A nanobody against a Spirosoma 3-hydroxyacyl-ACP dehydratase

The starting design is a nanobody that meets its target, a Spirosoma 3-hydroxyacyl-ACP dehydratase, with all three CDRs and part of its framework. Every structure and binding effect described here is computed, and none is measured.

Target: MQPFLHQTGFYTIRTCTGDRQQLRATICFNRDHTIYAGHFPDRPITPGVCLYQLVKEIGMLGWQLPLRLLRAGSMKFLRLVPPTDPDIIVSLRADWTDETTVSVAATVQSGEHVAGKFQVVFSTLSYS

Starting nanobody: EVQLVESGGGLVQAGGSLRLSCVASGITGGLLFMAWYRQPPGNERDWVATIIVDITLYADSVKGRFTVSRDNAKNTLYLQMNSLEPEDTATYYCWDAVTDIWGQGTLVTVSS

This is the structural model for those sequences.
């Protein structure tokens, strides 16, 4: 099953490149998505928790692994992100502390500006 | 440790109502991005409803009959299910997107 926001068409991935140590993806948000009708009418803005979820989903898709949050070191939301902003870049750097645990430093950029910064630790073990 | 525990399932006649609860423990920062899924007997797990901050999303098959809500003071996610049909028979699971943790499920059986 694809990750929730990706599966619902909240964003599309234009490019995603990298390896086990790093990922860089270019994405576009879908301004017509139901989330933006609710957040907010006449002023669509990407919810901060959706920026975090976007980072997690890029990691899941790019590394082809489940990612379950073990610990959040920080989550910083630095700029509002309308769905119409061009050039959205999601960057992840991975530090694998063992085969199934990864510390991730990530950014979401809108053009030249960092809109979100995240330092989080994930498990790659499946939860089914 | 994050844990999600569903309750409120049971046997109900078609046309009836049930309210499911999902109590979360170990989640810091509130219940910002959570969902209900269901697994009918012998079938795959299907998406039912999602709440993101104050935005609610529903699968077409439940739209207008089911309502997702939360009470942050109780760390509880709810699913109000009205006008139940036999096709709603399933084990219902809550899911926290932030942690990617699932509950163990609660069984809903709708008799004709």
């Amino acid at each position: 099953m694809q990750p929730f926001l990706h599966q619902t068409g909240f964003y599309t991935i234009r490019t995603c490149t990298g390896d086990r140590q790093q990922l860089r993806a270019t994405i576009c948000f879908n301004r017509d998505h139901t989330i933006y009708a609710g957040h907010f009418p006449d002023r669509p803005i990407t919810p901060g928790v959706c920026l975090y979820q976007l980072v997690k989903e890029i990691g899941m898709l790019g590394w082809q692994l489940p990612l379950r949050l073990l610990r959040a070191g920080s989550m910083k939301f630095l700029r509002l992100v309308p769905p119409t902003d061009p050039d959205i870049i999601v960057s992840l750097r991975a530090d694998w502390t063992d085969e199934t645990t990864v510390s991730v430093a990530a950014t979401v950029q809108s053009g030249e500006h960092v809109a979100g910064k995240f330092q989080v630790v994930f498990s790659t073990l499946s939860y089914s | 440790e994050v844990q999600l525990v569903e309750s409120g399932g049971g046997l109900v006649q078609a046309g009836g109502s049930l309210r499911l609860s999902c109590v979360a423990s170990g989640i810091t920062g509130g219940l910002l991005f959570m969902a209900w899924y269901r697994q009918p007997p012998g079938n795959e797990r299907d998406w039912v409803a999602t709440i993101i901050v104050d935005i609610t999303l529903y699968a077409d098959s439940v739209k207008g009959r089911f309502t997702v809500s939360r009470d942050n003071a109780k760390n509880t996610l709810y699913l109000q299910m009205n006008s139940l049909e036999p096709e709603d028979t399933a084990t219902y699971y809550c899911w926290d997107a932030v942690t990617d943790i699932w509950g163990q499920g609660t069984l809903v059986t709708v008799s004709s």

Residues are numbered sequentially along each chain, without an antibody scheme. The nanobody's F33, W47, T50, L57 and W95 gather around F4, on a target helix. CDR1 covers the target's V49, CDR2 lies against its T34, I35, G38 and H39, and the CDR3 backbone hydrogen-bonds to its Y52 and K56. Each round mutates the baseline, the best design so far.

1. What does T99S do in CDR3? Computed binding holds about level, so the baseline stays. Threonine only grazes the target's R68 and L69, while the serine variant makes a backbone-to-backbone hydrogen bond with L69. That bond needs no particular side chain and brings no clear gain here.

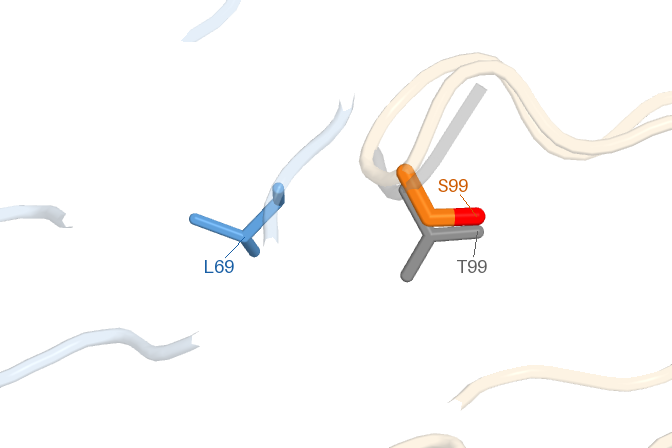
T99S beside the target's L69, with the old side chain gray, the new one orange and target residues blue. These views use one predicted model apiece and draw its polar contacts as dashes; the text goes by what most predictions agree on, which may be fewer bonds.

2. How does T50Q/I52V fare in CDR2? Computed binding goes down sharply, and the pair is dropped. In the baseline, T50 rests on the target's F4 and I52 on its I35, but the variant has no reliable pose. The longer, polar glutamine may fit poorly, though this round cannot separate the mutations.

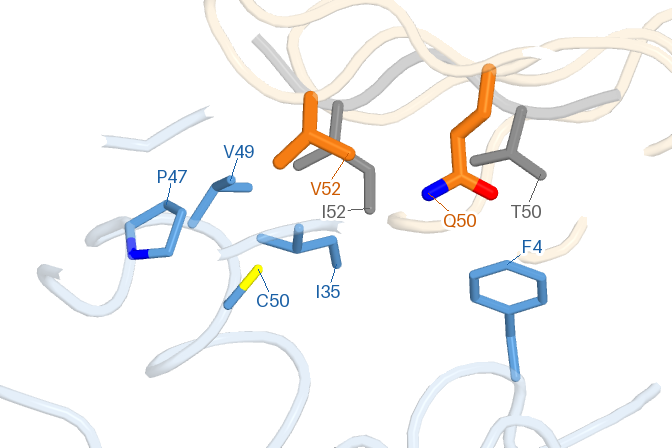
T50Q/I52V with the target's F4, I35, P47, V49 and C50.

3. What about I55K, also in CDR2? Computed binding goes down, leaving the baseline in place. Isoleucine lies against the target's I35, G38 and H39. Lysine keeps I35 and hydrogen-bonds to the backbone of A37, but gives up G38 and H39, while the nanobody's L57 leaves F4. The new bond apparently cannot repay the lost packing.

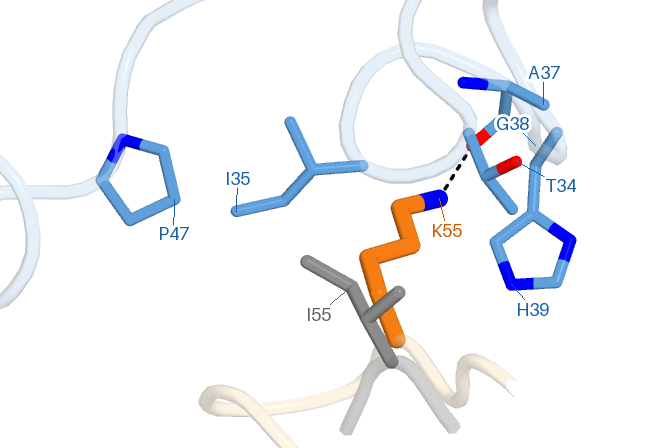
I55K near the target's T34, I35, A37, G38, H39 and P47.

4. What happens with F33W in CDR1? Computed binding goes down steeply, and phenylalanine stays. Its ring fits among the target's F4, L5, V49 and Q53, whereas tryptophan yields no trustworthy pose. The larger indole probably overfills that space.

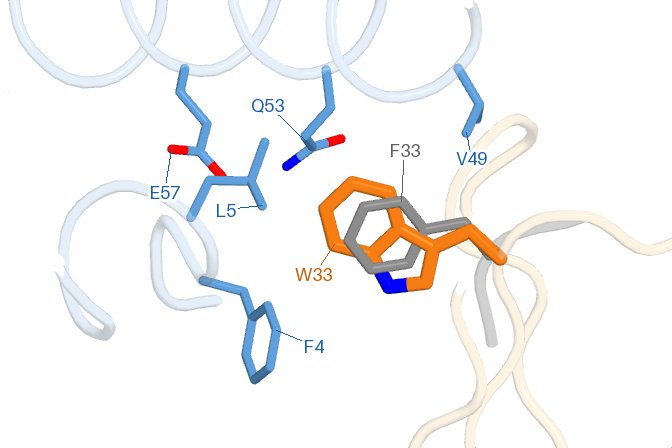
F33W among the target's F4, L5, V49, Q53 and E57.

5. And I52V on its own? Computed binding goes up, making this the new baseline. Valine still touches the target's I35, the nanobody's I55 gains T34, and its L57 loses F4. A shorter side chain may let CDR2 settle differently. The result also points to T50Q as the likely trouble in round 2.

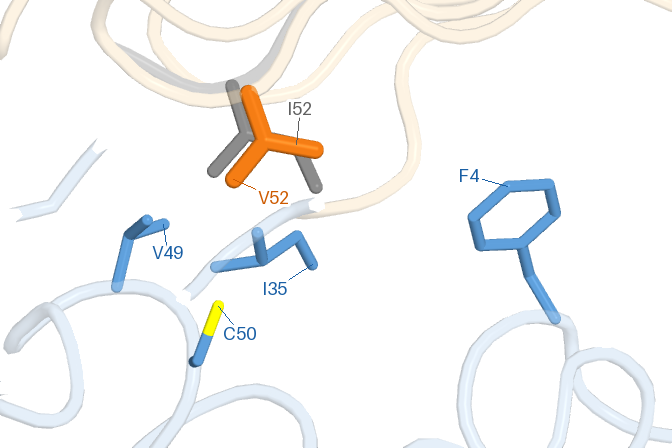
I52V with the target's F4, I35, V49 and C50.

6. Where does I55M in CDR2 lead? Computed binding goes down, so it is set aside. Methionine retains the target's T34, I35 and G38 but misses H39. The nanobody's W95 picks up Q2, yet its F33 loses V49 and its T99 loses a backbone hydrogen bond that the current baseline makes to L69. Since lysine also fell short, isoleucine's compact, branched shape may matter as well as its hydrophobicity.

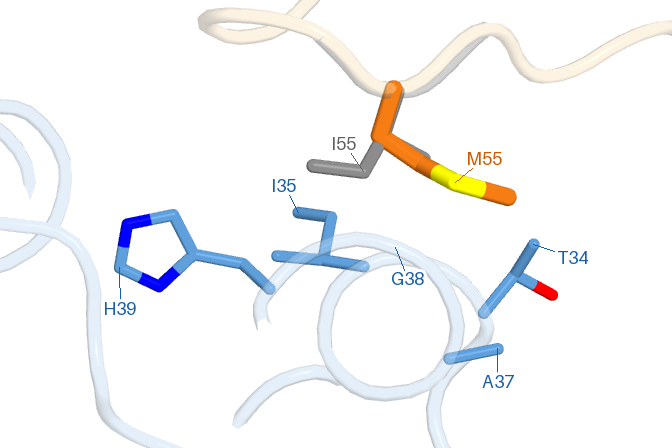
I55M beside the target's T34, I35, A37, G38 and H39.

7. What comes of L57M/T99W, spanning CDR2 and CDR3? Computed binding goes up, and both mutations join the baseline. Where leucine touches only the target's T34, flexible methionine also reaches F4 and I35. Tryptophan keeps the backbone bond to L69 and lays its broad ring against L69 and L70 on a target strand. Both add nonpolar contact, so neither can take the credit alone.

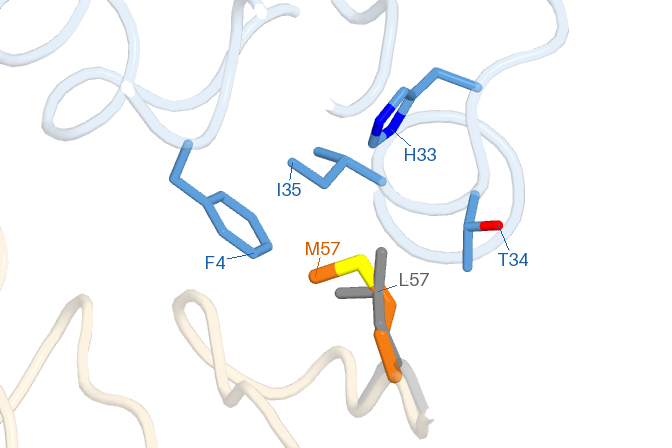
L57M with the target's F4, H33, T34 and I35.

8. How does F33Y/I55E, in CDR1 and CDR2, compare? Computed binding goes far down, and neither is kept. No dependable pose remains to replace F33's fit among the target's F4, L5, V49 and Q53, or I55's along T34, I35, G38 and H39. Either a hydroxyl in a snug site or a charge on a packing surface could be responsible.

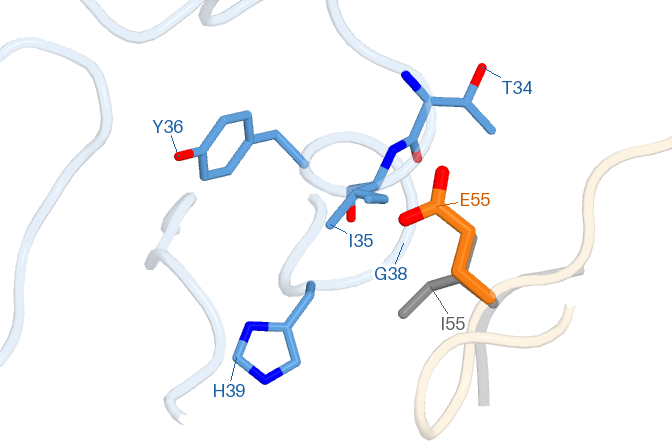
I55E, laid onto the earlier design's pose, near the target's T34, I35, Y36, G38 and H39.

9. What is the effect of T50W in CDR2? Computed binding goes down heavily, so threonine remains. Tryptophan extends this position's reach from the target's F4 to H33 and I35, and the nanobody's V53 and W95 gain P47 and M1, respectively. However, its M57 loses F4 and I35, and W95 loses F4. The bulky ring seems to win contacts by displacing its neighbours.

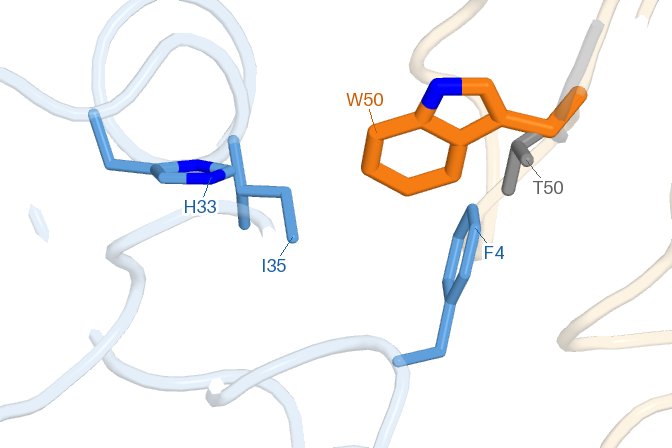
T50W against the target's F4, H33 and I35.

10. What follows from M57E/V98I, in CDR2 and CDR3? Computed binding goes down a long way, and the baseline stands. Beforehand, M57 covers the target's F4, T34 and I35, while V98 leans on Y52 and bonds to it through the backbone. Afterwards the pose is uncertain. Charge on a largely nonpolar patch is a plausible cause, but the bulkier isoleucine cannot be excluded.

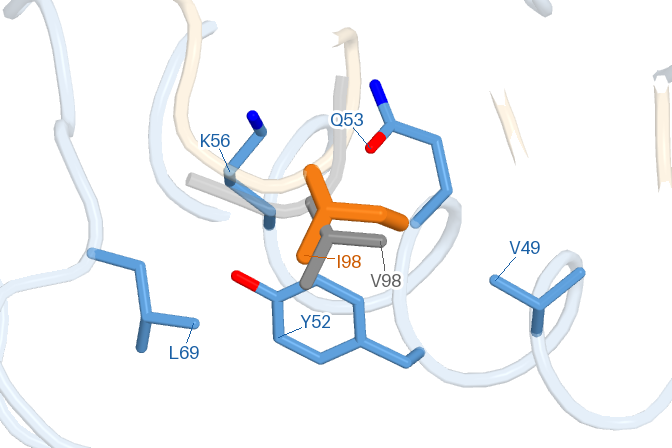
V98I with the target's V49, Y52, Q53, K56 and L69.

11. How does L32N in CDR1 turn out? Computed binding goes down, and leucine is retained. It sits against the target's V49, which the polar asparagine hardly reaches. The nanobody's W95 and W102 gain Q2, but that seems a poor exchange for hydrophobic cover over V49.

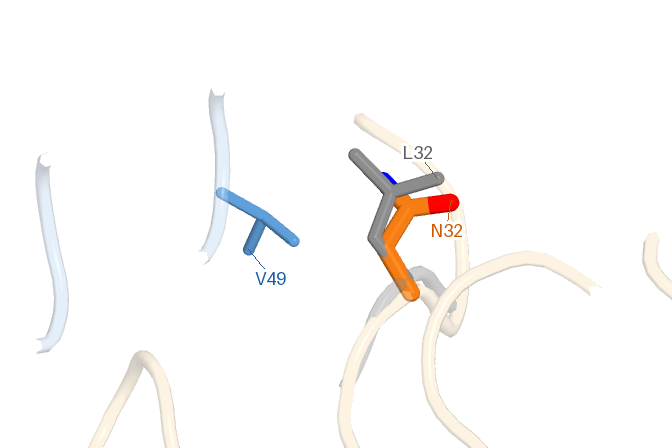
L32N next to the target's V49.

12. What does A97L bring to CDR3? Computed binding goes down markedly, so alanine stays. Leucine preserves the backbone hydrogen bond to the target's K56 and adds contact with F4. Meanwhile the nanobody's W95 loses F4 and its W99 loses the backbone bond to L69, suggesting that the extra bulk pushes the loop out of position.

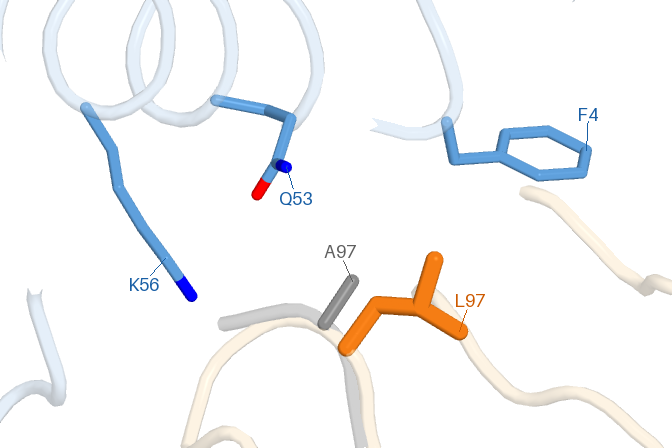
A97L with the target's F4, Q53 and K56.

13. And F33N in CDR1? Computed binding goes down drastically, and the mutation is discarded. With no convincing pose, nothing can be seen to replace the ring's contacts with the target's F4, L5, V49 and Q53. Together with the tryptophan result, this suggests a site that needs a hydrophobic group of about phenylalanine's size.

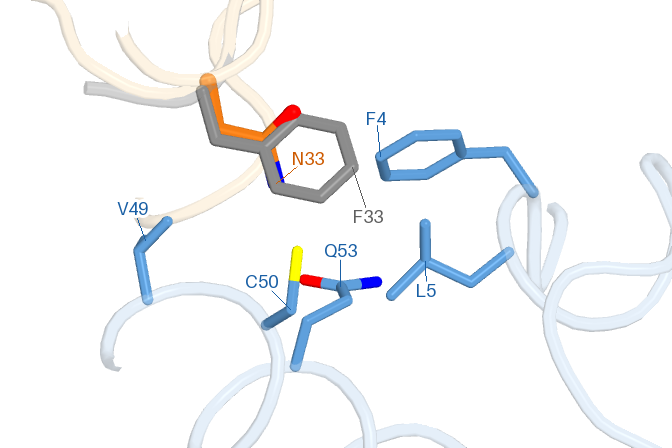
F33N among the target's F4, L5, V49, C50 and Q53.

14. What changes with T50S in CDR2? Computed binding goes down, and the baseline holds. Serine, like threonine, touches the target's F4. The nanobody's V53 gains P47 and its V98 gains a backbone bond to K56, but W99 loses both its bond to L69 and its contact with L70. Threonine's methyl group may help set the angle of the whole nanobody.

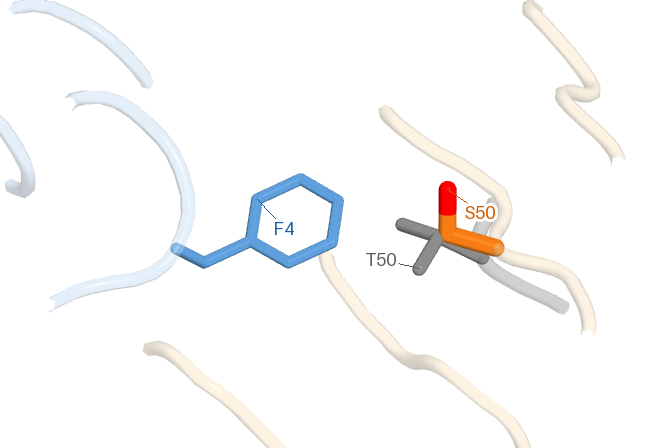
T50S beside the target's F4.

15. How does L32F/A97S, in CDR1 and CDR3, perform? Computed binding goes down, so neither carries forward. Phenylalanine meets the target's V49 as leucine does. Serine keeps the backbone bond to K56 and adds a hydrogen bond to Q53. These contacts do not explain the decline, and it cannot be assigned to either mutation.

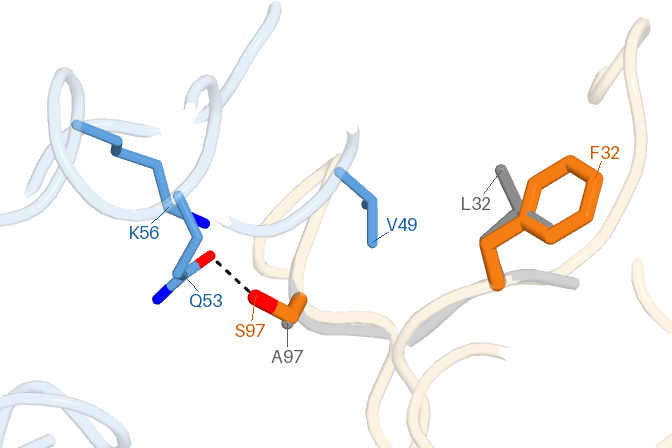
L32F/A97S with the target's V49, Q53 and K56.

16. What does V53L do in CDR2? Computed binding goes up, and this becomes the baseline. Valine merely brushes the target's P47 and V49, while leucine, a carbon longer, settles against both. The nanobody's Y37 and W95 gain Q2 and its D100 forms a salt bridge with K56, although V52 loses I35 and M57 loses F4. Filling a hydrophobic gap plausibly drives the gain, with some help from the shifted contacts.

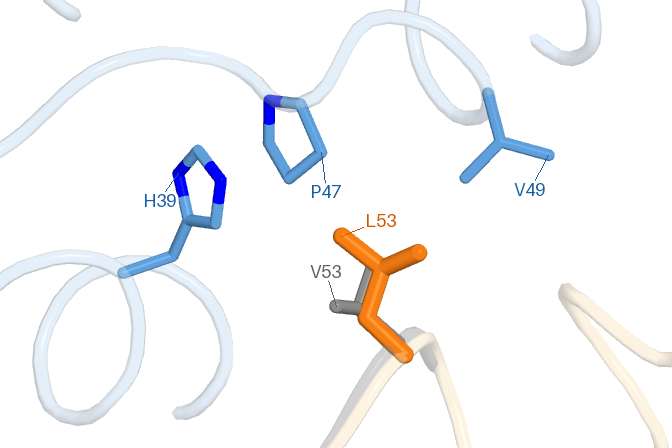
V53L with the target's H39, P47 and V49.

The best design overall carries I52V/V53L/L57M/T99W. Its computed binding is far above that of the start, and its interface is predicted with confidence.

Final nanobody: EVQLVESGGGLVQAGGSLRLSCVASGITGGLLFMAWYRQPPGNERDWVATIVLDITMYADSVKGRFTVSRDNAKNTLYLQMNSLEPEDTATYYCWDAVWDIWGQGTLVTVSS

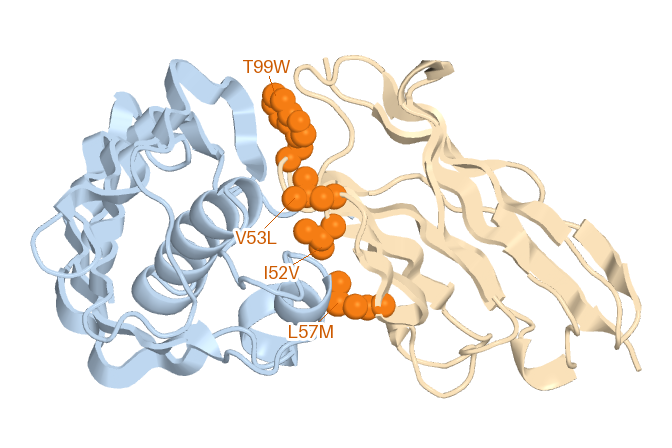
The final complex, with the target pale blue, the nanobody pale orange and the side chains that differ from the start as orange spheres.

For this target, the predictions favor well-fitted hydrophobic side chains around its F4, I35 and V49. On the nanobody, that means phenylalanine at 33 and threonine at 50, flanked by W47 and W95, with leucines at 32 and 53 over the target's V49. They also favor valine at 52 and isoleucine at 55, and M57 with W99 as a pair. In CDR3, a small A97 appears to leave room for backbone bonds to the target's K56, Y52 and L69, with D100 supplying a salt bridge to K56.

The predictions disfavor extra bulk at nanobody positions 33, 50 and 97, trimming T50 to serine, and polar or charged replacements at 32, 33, 55 and possibly 57. A new contact or hydrogen bond is no assurance of better computed binding, especially when it unseats a neighbour.